Substitutions in an antibody Fv against a bacterial ABM domain-containing protein

The target was a bacterial ABM domain-containing protein, with the sequence: MILAFIKMNVRPEKRKELLQTFQSIVPQMRTEKGCVDSQFYQNAEDENDVFLVEKWETQKTLDDHLLSHRFKVLMGAVSLLSRPPEITIHTVSQSSGLEPGIPTTQVGIQDLSI

The starting Fv, numbered sequentially along each chain, was: VH: QVQLVQSGAEVKKPGSSVKVSCKASGGSFIYISYSWVRQAPGQGLEWMGWIFLVDGKTNYAQKFQGRVIITADESSNTAYMELNSLKSEDTAVYYCAKKPIFPVIVGGKRQNDDRFIWGQGTMVTVSS VL: DIVLTQTPLSLPVSLGDQASISCRSSQSLLDSDGETYLHWYLQKPGQSPKLLIYKVSNRASGVPDRFSGSGSGTDFTLKISRVEAEDLGVYFCSQDRWMGPITFGAGTKLELK

A model of the two together, with the target as the first chain:
């Protein structure tokens, strides 16, 4: 599984326009082949910090997305930002959920019964 | 390796226009900014403008506002700079330079945080 | 617009000398992301500029460790610990803050005495 984090800081006078763009595009991204999930978030401590979190089944599905028209439209919003967007890509070899009440310091990776 | 190859030298008359091309070999063309910079003989570097290819947004130096047009053609991976109403003081080497619009971080390392990659330059001579 | 002022404009040296070039900005180059977008280039005769140092102190790939950059805010310095013949040419500082104009210093010619 591949995680892509896109960090953005929007110019205050352009914040409404950026949020409206993401509200329009992000639901459509969830319909793309290999998209596990896509959500955007606003930092509670700084309303101009916006995060797009994307989950993709494989590197190939992420690569196809990065070349897509929809991603080009999304990145067309870069002129609304106060600084360059930052994209961080993580390859996840394992992913585990936690049961309520299980201490995280006692959870081993290799034998998580969920 | 990404390279920028510019069009050949040109000799122009005052009052005419020049259009210089800059072709990128390899890499993503779309997620790039291109800048045009000139250098008159024996002088320093003078920024003319840039274009963000993803949205086509341009920014022109005030000195060239109204005379310079920066464009790009995605299908040919080529950026262009057109300078109108040429004068003898426009005699210079014209450079294109590119950089990625945004950094990408993979495994905690920045992948494309290098600054400008420059073309070889194009000599434009304006003489009567 | 941000103005970059380089000193000296001409720096005569002997090979093996230490060289120091100053770049002063008319306003702080610290951007809102906490980065400082001040860069150094070397241009040899008949060549395009070549990146030496990016973001104040980071050496570009293939640049020898005798080159170092330092500074903050408005005042920046490029140092060459031992000048070699291949280091001769014109040095430029440059800034490229997000969405703004790009500016260059006037250049410093490093030349033999």

All structures and binding outcomes described here were predicted by computation, not measured.

The first variant was VH F102Y. In the starting design, the initial reference, this CDR-H3 phenylalanine packed against target Met75, Pro85 and Ile87. Per the model, F102Y probably impaired recognition of the target. The variant could not be placed with confidence, but an added hydroxyl may have been hard to accommodate among these nonpolar residues.

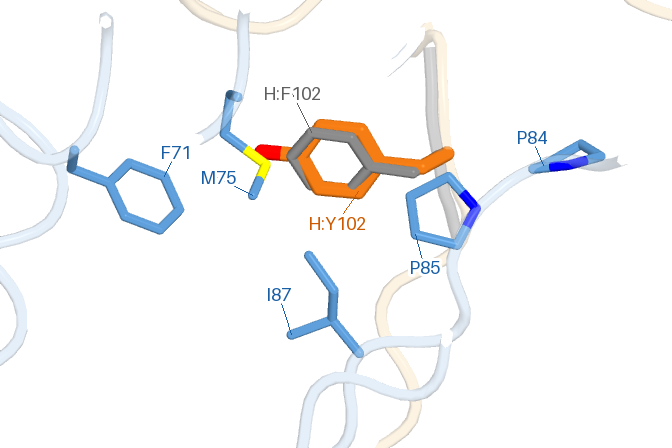
VH F102Y (old side chain gray, new one orange) with target Phe71, Met75, Pro84, Pro85 and Ile87 in blue. The close-ups each come from a single predicted structure, whose polar contacts are dashed; a bond that most other predictions lack is treated as absent in the text.

VH F102W put a larger aromatic ring at the same site, where the target's helix, loop and strand came together. When placed in the reference, it shifted predicted binding very unfavorably. No reliable pose emerged. The indole was possibly too bulky for the space that phenylalanine filled.

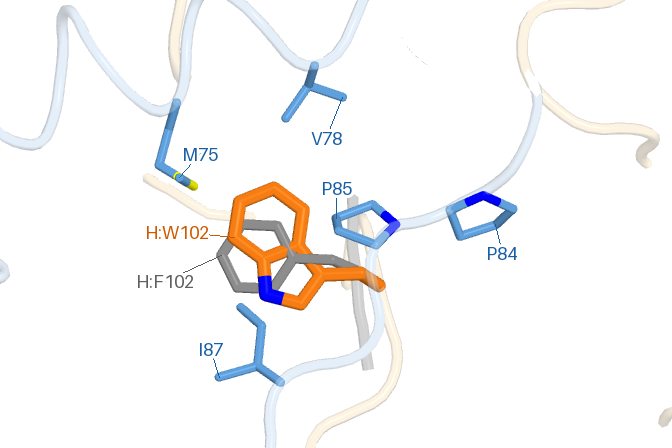
VH F102W with target Met75, Val78, Pro84, Pro85 and Ile87.

VH D55T/F102D changed that phenylalanine together with Asp55 of CDR-H2, which lay against target Gly76. For this pair, predicted binding was much lower, and the binding mode was uncertain. Burying a carboxylate in a nonpolar site would be costly, although the effect of F102D was not separated from that of D55T.

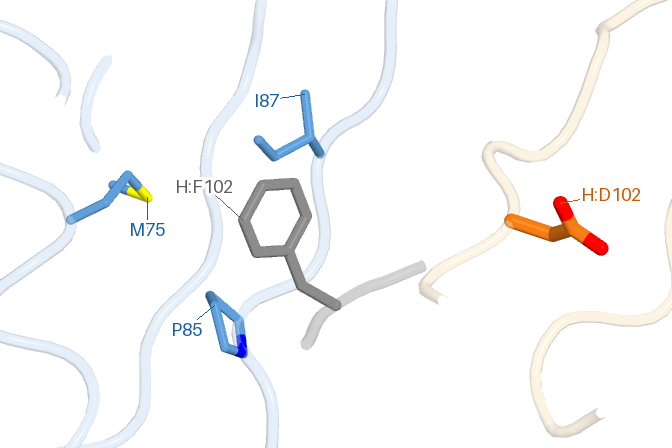
VH F102D, with the variant laid onto the reference pose, beside target Met75, Pro85 and Ile87.

VH G107V/VL W98I altered both CDR3 loops. VH Gly107 only grazed target Ile89, whereas VL Trp98 packed against target Val78 and the loop from Ser82 to Pro85, and hydrogen-bonded to the backbone of target Leu81. Per the model, the pair probably impaired recognition severely. There was no dependable pose to inspect. Isoleucine has neither the broad face nor the NH of an indole, which could explain the loss, but the valine may also have contributed.

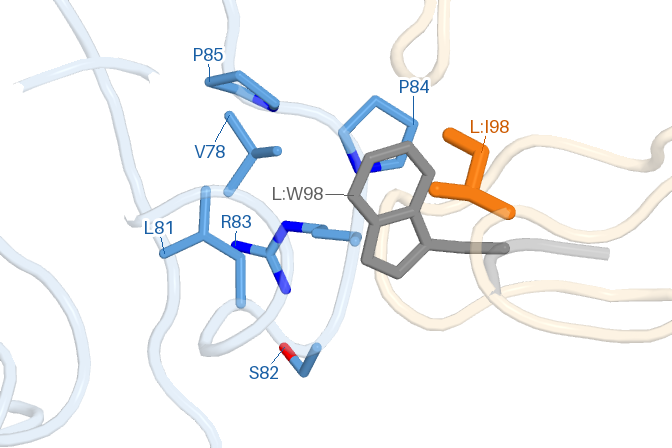
VL W98I, with the variant laid onto the reference pose, beside target Val78, Leu81, Ser82, Arg83, Pro84 and Pro85.

In VH F52G/VL S32A, the replaced CDR-H2 phenylalanine had packed on target Val78, and the CDR-L1 serine had hydrogen-bonded through its backbone to target Arg83. Introduced into the reference, the pair moved predicted binding sharply downward and left the pose unresolved. Alanine can make the same backbone bond, so losing the ring and loosening CDR-H2 with glycine seemed the likelier cause, though neither substitution was tried alone.

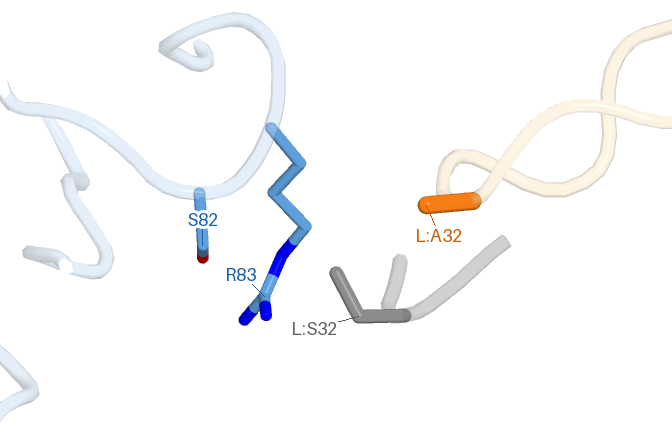
VL S32A with target Ser82 and Arg83.

VH V54N/VL W98H replaced a CDR-H2 valine that rested on target Met75 and Gly76, along with the tryptophan covering the target loop. For this variant, computed binding was far lower, with no trustworthy placement. Both substitutions made a packing residue more polar, and histidine also offers a much smaller ring. Either could have been responsible.

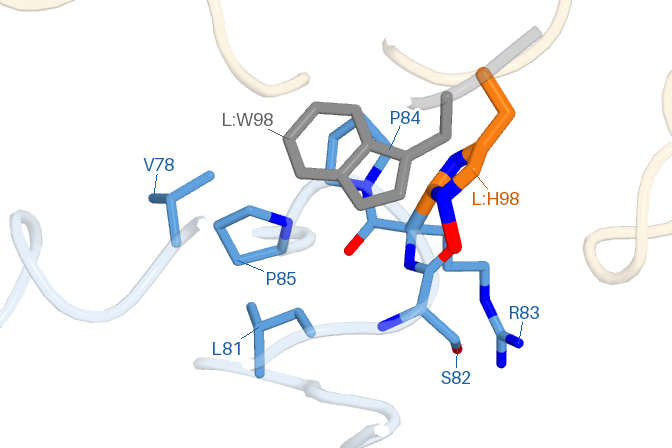
VL W98H with target Val78, Leu81, Ser82, Arg83, Pro84 and Pro85.

VH I101E changed a CDR-H3 isoleucine that was only lightly in touch with target Val78 and Pro84. Per the model, it probably impaired recognition. The complex was not confidently modelled. Slight as the original contact was, a charge beside these nonpolar residues may have been unwelcome, or the isoleucine may have helped shape its own loop.

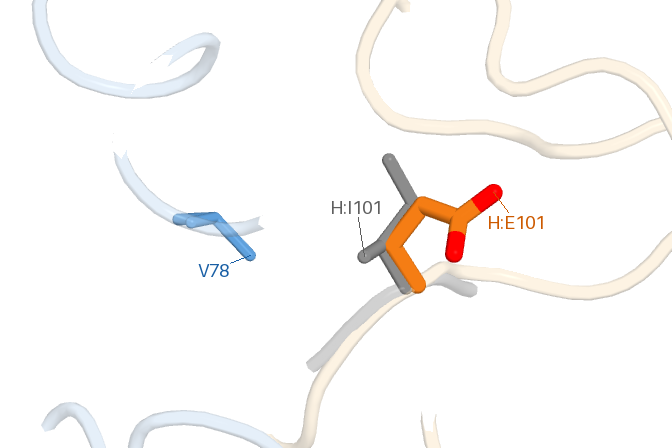
VH I101E with target Val78.

Next came VH P103K/VL Y37T. VH Pro103 packed on target Glu86 and made a backbone-to-backbone hydrogen bond with target Ile87, while VL Tyr37 in CDR-L1 just brushed target Pro84. When placed in the reference, the pair shifted predicted binding favorably, and this variant became the reference. VH Lys103 kept the proline's contacts and added a backbone bond to target Pro85, while VL Thr37 made no steady contact. Elsewhere, VH Tyr31 gained packing on target Lys72, VH Ile101 packed on target Val78, and VL Ser32 gained a hydrogen bond to target Arg83. Replacing proline frees a backbone NH, which plausibly extended the pairing with the target strand, but the two substitutions were not separated.

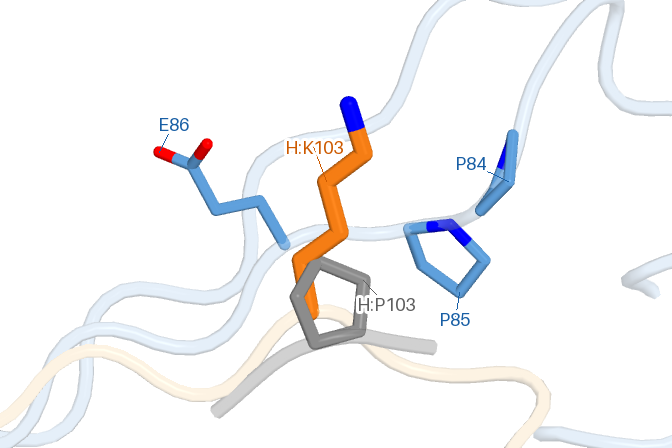
VH P103K with target Pro84, Pro85 and Glu86.

VH Y31D/K103N replaced the new lysine and a CDR-H1 tyrosine that packed on target Phe71, Lys72 and Met75 and hydrogen-bonded to the backbone of target Leu66. For this pair, predicted binding was lower. VH Asn103 reproduced the lysine's contacts, but VH Asp31 had no lasting hold on the target. The Ile101 and Ser32 contacts that the Fv had just gained disappeared, as did the packing of VH Lys57 on target Ser79. The pattern suggested that the helical surface needed the tyrosine ring, though a cost from K103N could not be excluded.

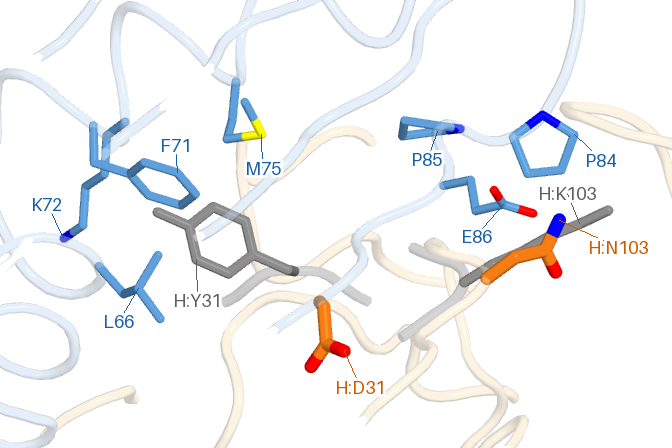
VH Y31D/K103N with target Leu66, Phe71, Lys72, Met75, Pro84, Pro85 and Glu86.

VH G107N changed only the CDR-H3 glycine that skimmed target Ile89. Per the model, it probably enhanced recognition, and it was carried into the reference. VH Asn107 formed a backbone-to-backbone bond with target Ile89 and hydrogen-bonded to target Thr91, including its backbone. The likely benefit was a longer run of pairing along the strand, with the amide well suited to a polar threonine neighbor.

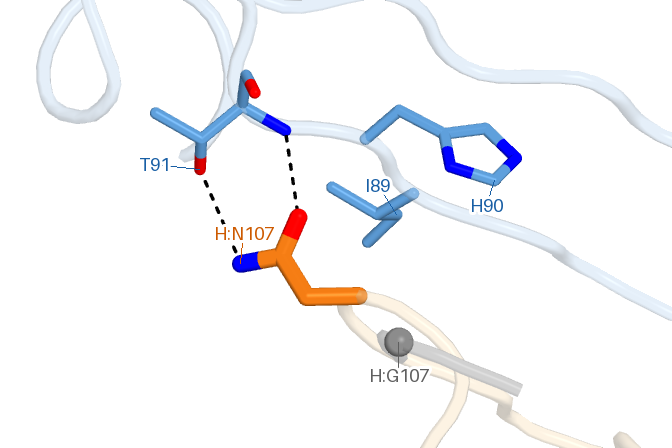
VH G107N with target Ile89, His90 and Thr91.

VH K103R/I105T changed the lysine paired with target Pro85 and Ile87, and an isoleucine that packed on target Glu86 and Thr88 while making backbone bonds to target Ile87 and Ile89. Placed in the reference, the pair left predicted binding about where it was and was not kept. All of those backbone bonds survived. VH Arg103 added packing on target Pro84, VH Thr105 lost the isoleucine's packing, and VL Ser32 lost a hydrogen bond to target Arg83. The backbone seemed to matter most here, although opposing effects could have cancelled.

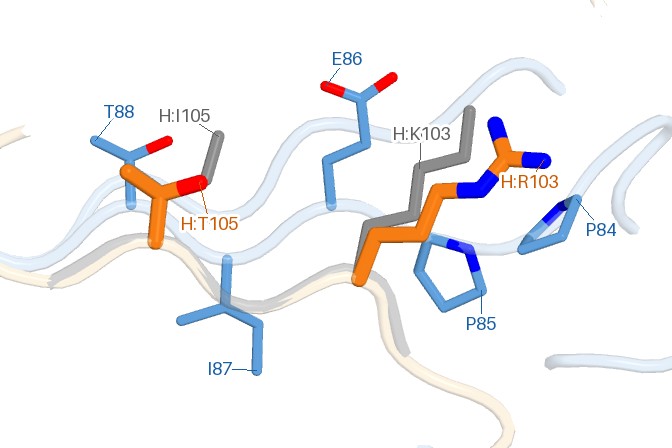
VH K103R/I105T with target Pro84, Pro85, Glu86, Ile87 and Thr88.

VH N107T/VL W98N replaced the asparagine bonded to target Ile89 and Thr91 and the tryptophan spread over target Val78 and the adjoining loop. For this variant, predicted binding was much lower. VH Thr107 held on to target Ile89 but not Thr91, and VL Asn98 scarcely reached target Ser82. VL Met99 also came off target Ser79. New contacts from VH Phe52 and Lys57 to target Ser79, and a salt bridge from VL Asp31 to target Arg83, evidently did not compensate. Every variant lacking the tryptophan had fared much worse, which pointed to its broad ring, although each carried a second substitution.

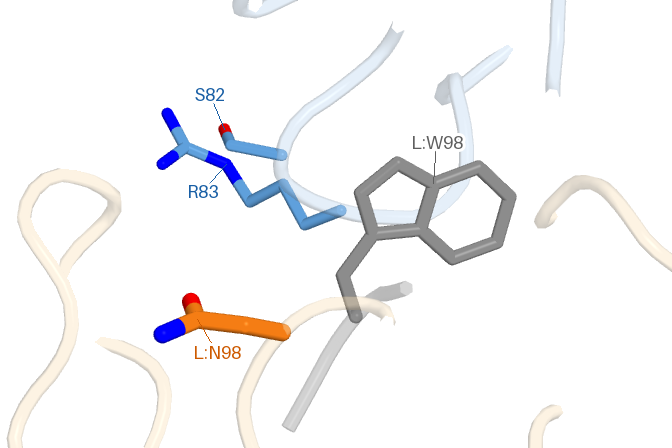
VL W98N, with the reference laid onto the variant's pose, beside target Ser82 and Arg83.

In VH D55N/V106T, the aspartate had by now only a faint contact with target Gly76 and Ser79, and the CDR-H3 valine packed on target Ile89. Per the model, the pair probably left recognition intact, and the reference stayed as it was. VH Asn55 packed on target Gly76 and hydrogen-bonded to its backbone, while VH Thr106, similar in shape to valine, still packed on target Ile89. The new bond was either worth little or offset by the more polar threonine.

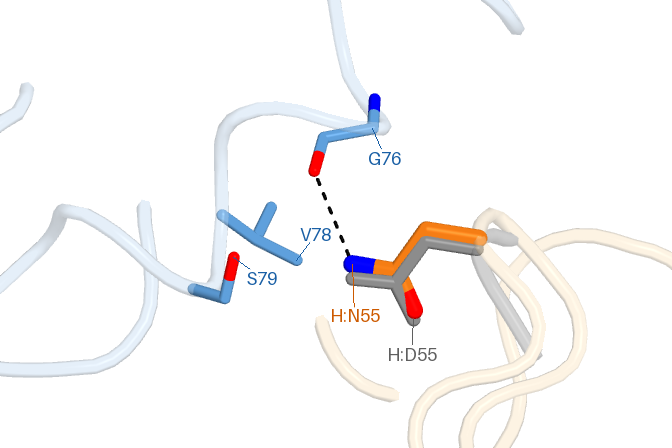
VH D55N with target Gly76, Val78 and Ser79.

VH I105R/VL T37R put arginines in place of the isoleucine lying along target Glu86 to Ile89 and a threonine with no regular target contact. In the reference, they left computed binding essentially unchanged and were not adopted. VH Arg105 kept the backbone bonds and the packing on target Thr88, but not that on Glu86. VL Arg37 found no steady partner, and VL Asp33 lost a salt bridge to target Arg83. As with threonine, the tolerance at VH 105 was consistent with a position working mainly through its backbone.

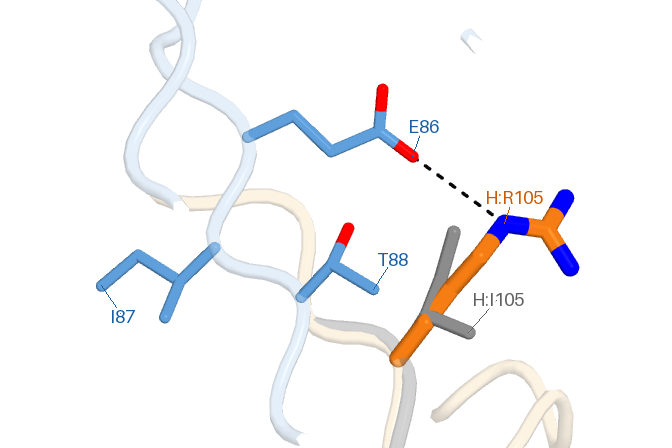
VH I105R with target Glu86, Ile87 and Thr88.

VH F102R/VL D33E changed the phenylalanine on target Met75, Pro85 and Ile87, and the CDR-L1 aspartate that packed against and salt-bridged target Arg83. For this pair, predicted binding was lower. Both new residues kept those contacts, but VH Arg102 brought a charge into a nonpolar site, and VL Glu33 came close to the like charge of target Glu86. VH Tyr31 also lost its packing on target Lys72. Either misplaced charge could have accounted for the decline.

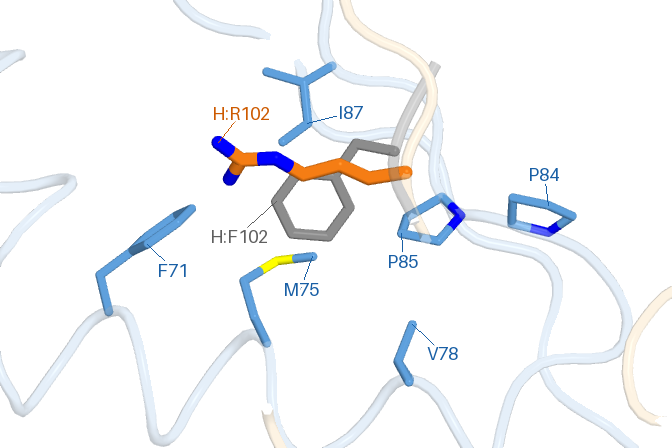
VH F102R with target Phe71, Met75, Val78, Pro84, Pro85 and Ile87.

VH D55N/V104L combined the substitution near target Gly76 and Ser79 with one at a CDR-H3 valine that barely reached target Ile87. Per the model, the pair probably enhanced recognition, and it became the reference. VH Asn55 again packed on and bonded to target Gly76, VH Leu104 packed on target Ile87 and Ile89, and VL Trp98 gained a hydrogen bond to the backbone of target Val78. Since D55N had been neutral alongside V106T, the longer reach of leucine was an attractive explanation, but V104L was never tested alone.

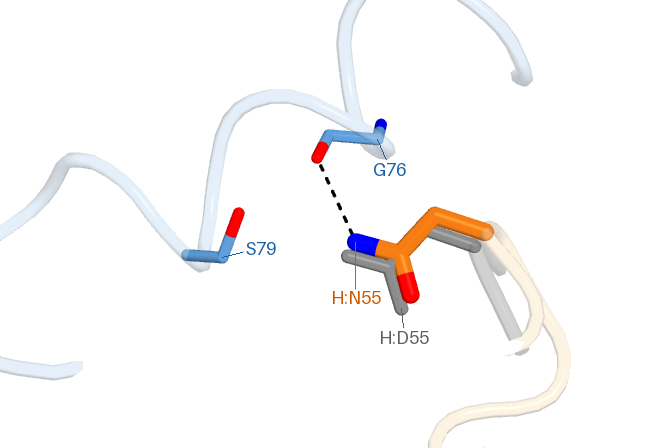
VH D55N with target Gly76 and Ser79.

VL M99Q replaced a CDR-L3 methionine that packed on target Ser79. When placed in the reference, it left predicted binding about level and was not retained. VL Gln99 kept the packing and added hydrogen bonds to the backbones of target Ser79 and Leu81. However, VL Trp98 lost its bond to target Val78, and VH Lys57 left target Ser79 and came near the like charge of target Arg11. The gains and losses appeared to balance.

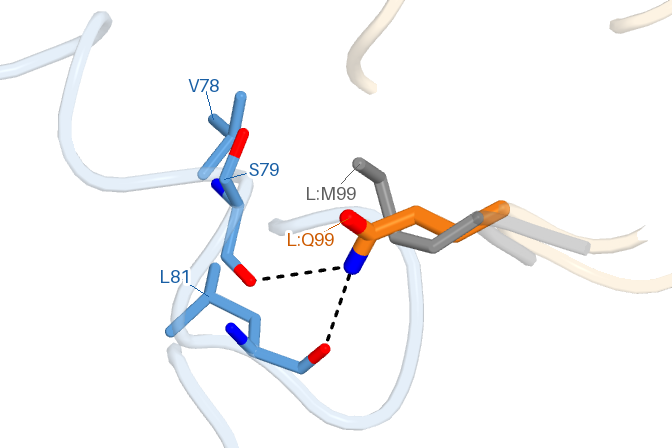
VL M99Q with target Val78, Ser79 and Leu81.

The best design overall carried VH D55N/P103K/V104L/G107N and VL Y37T. It had a confidently modelled interface and was predicted to bind far better than the starting Fv. Its sequence was: VH: QVQLVQSGAEVKKPGSSVKVSCKASGGSFIYISYSWVRQAPGQGLEWMGWIFLVNGKTNYAQKFQGRVIITADESSNTAYMELNSLKSEDTAVYYCAKKPIFKLIVNGKRQNDDRFIWGQGTMVTVSS VL: DIVLTQTPLSLPVSLGDQASISCRSSQSLLDSDGETTLHWYLQKPGQSPKLLIYKVSNRASGVPDRFSGSGSGTDFTLKISRVEAEDLGVYFCSQDRWMGPITFGAGTKLELK

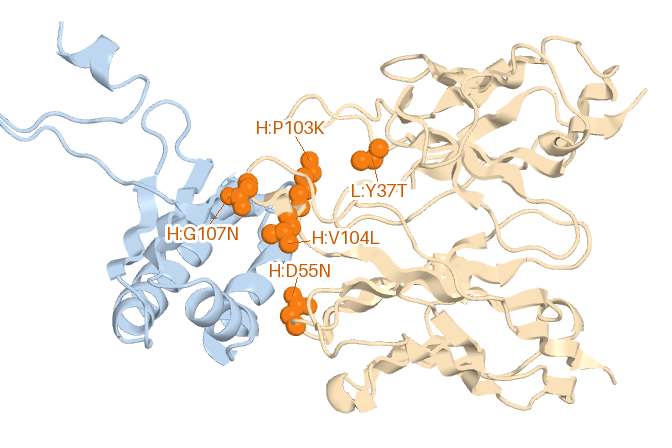
The final complex, with the target pale blue, the Fv pale orange and the side chains that differ from the start as orange spheres.

Taken together, the predictions favored a CDR-H3 that paired backbone to backbone with the target from Pro85 to Thr91. That meant a residue with a free NH at VH 103, leucine at VH 104 against target Ile87 and Ile89, and asparagine at VH 107, the only gain traced to a single substitution. Side-chain identity seemed to matter less at VH 103 and 105, and valine or threonine could pack at VH 106.

The predictions also favored keeping the nonpolar and aromatic anchors: VH Phe102 against target Met75, Pro85 and Ile87, VL Trp98 over target Val78 and the neighboring loop, and VH Tyr31, Phe52, Val54 and Ile101 on the helical surface. Apart from Phe102 and Ile101, the evidence for these came from paired substitutions. At the edges, VH Asn55 suited the backbone of target Gly76, and VL Asp33 suited target Arg83. The changes to avoid, according to the model, were added bulk or polarity at VH 102, smaller side chains at VL 98, and charges on the nonpolar patch or close to target residues of the same sign. Extra hydrogen bonds did not reliably improve predicted binding.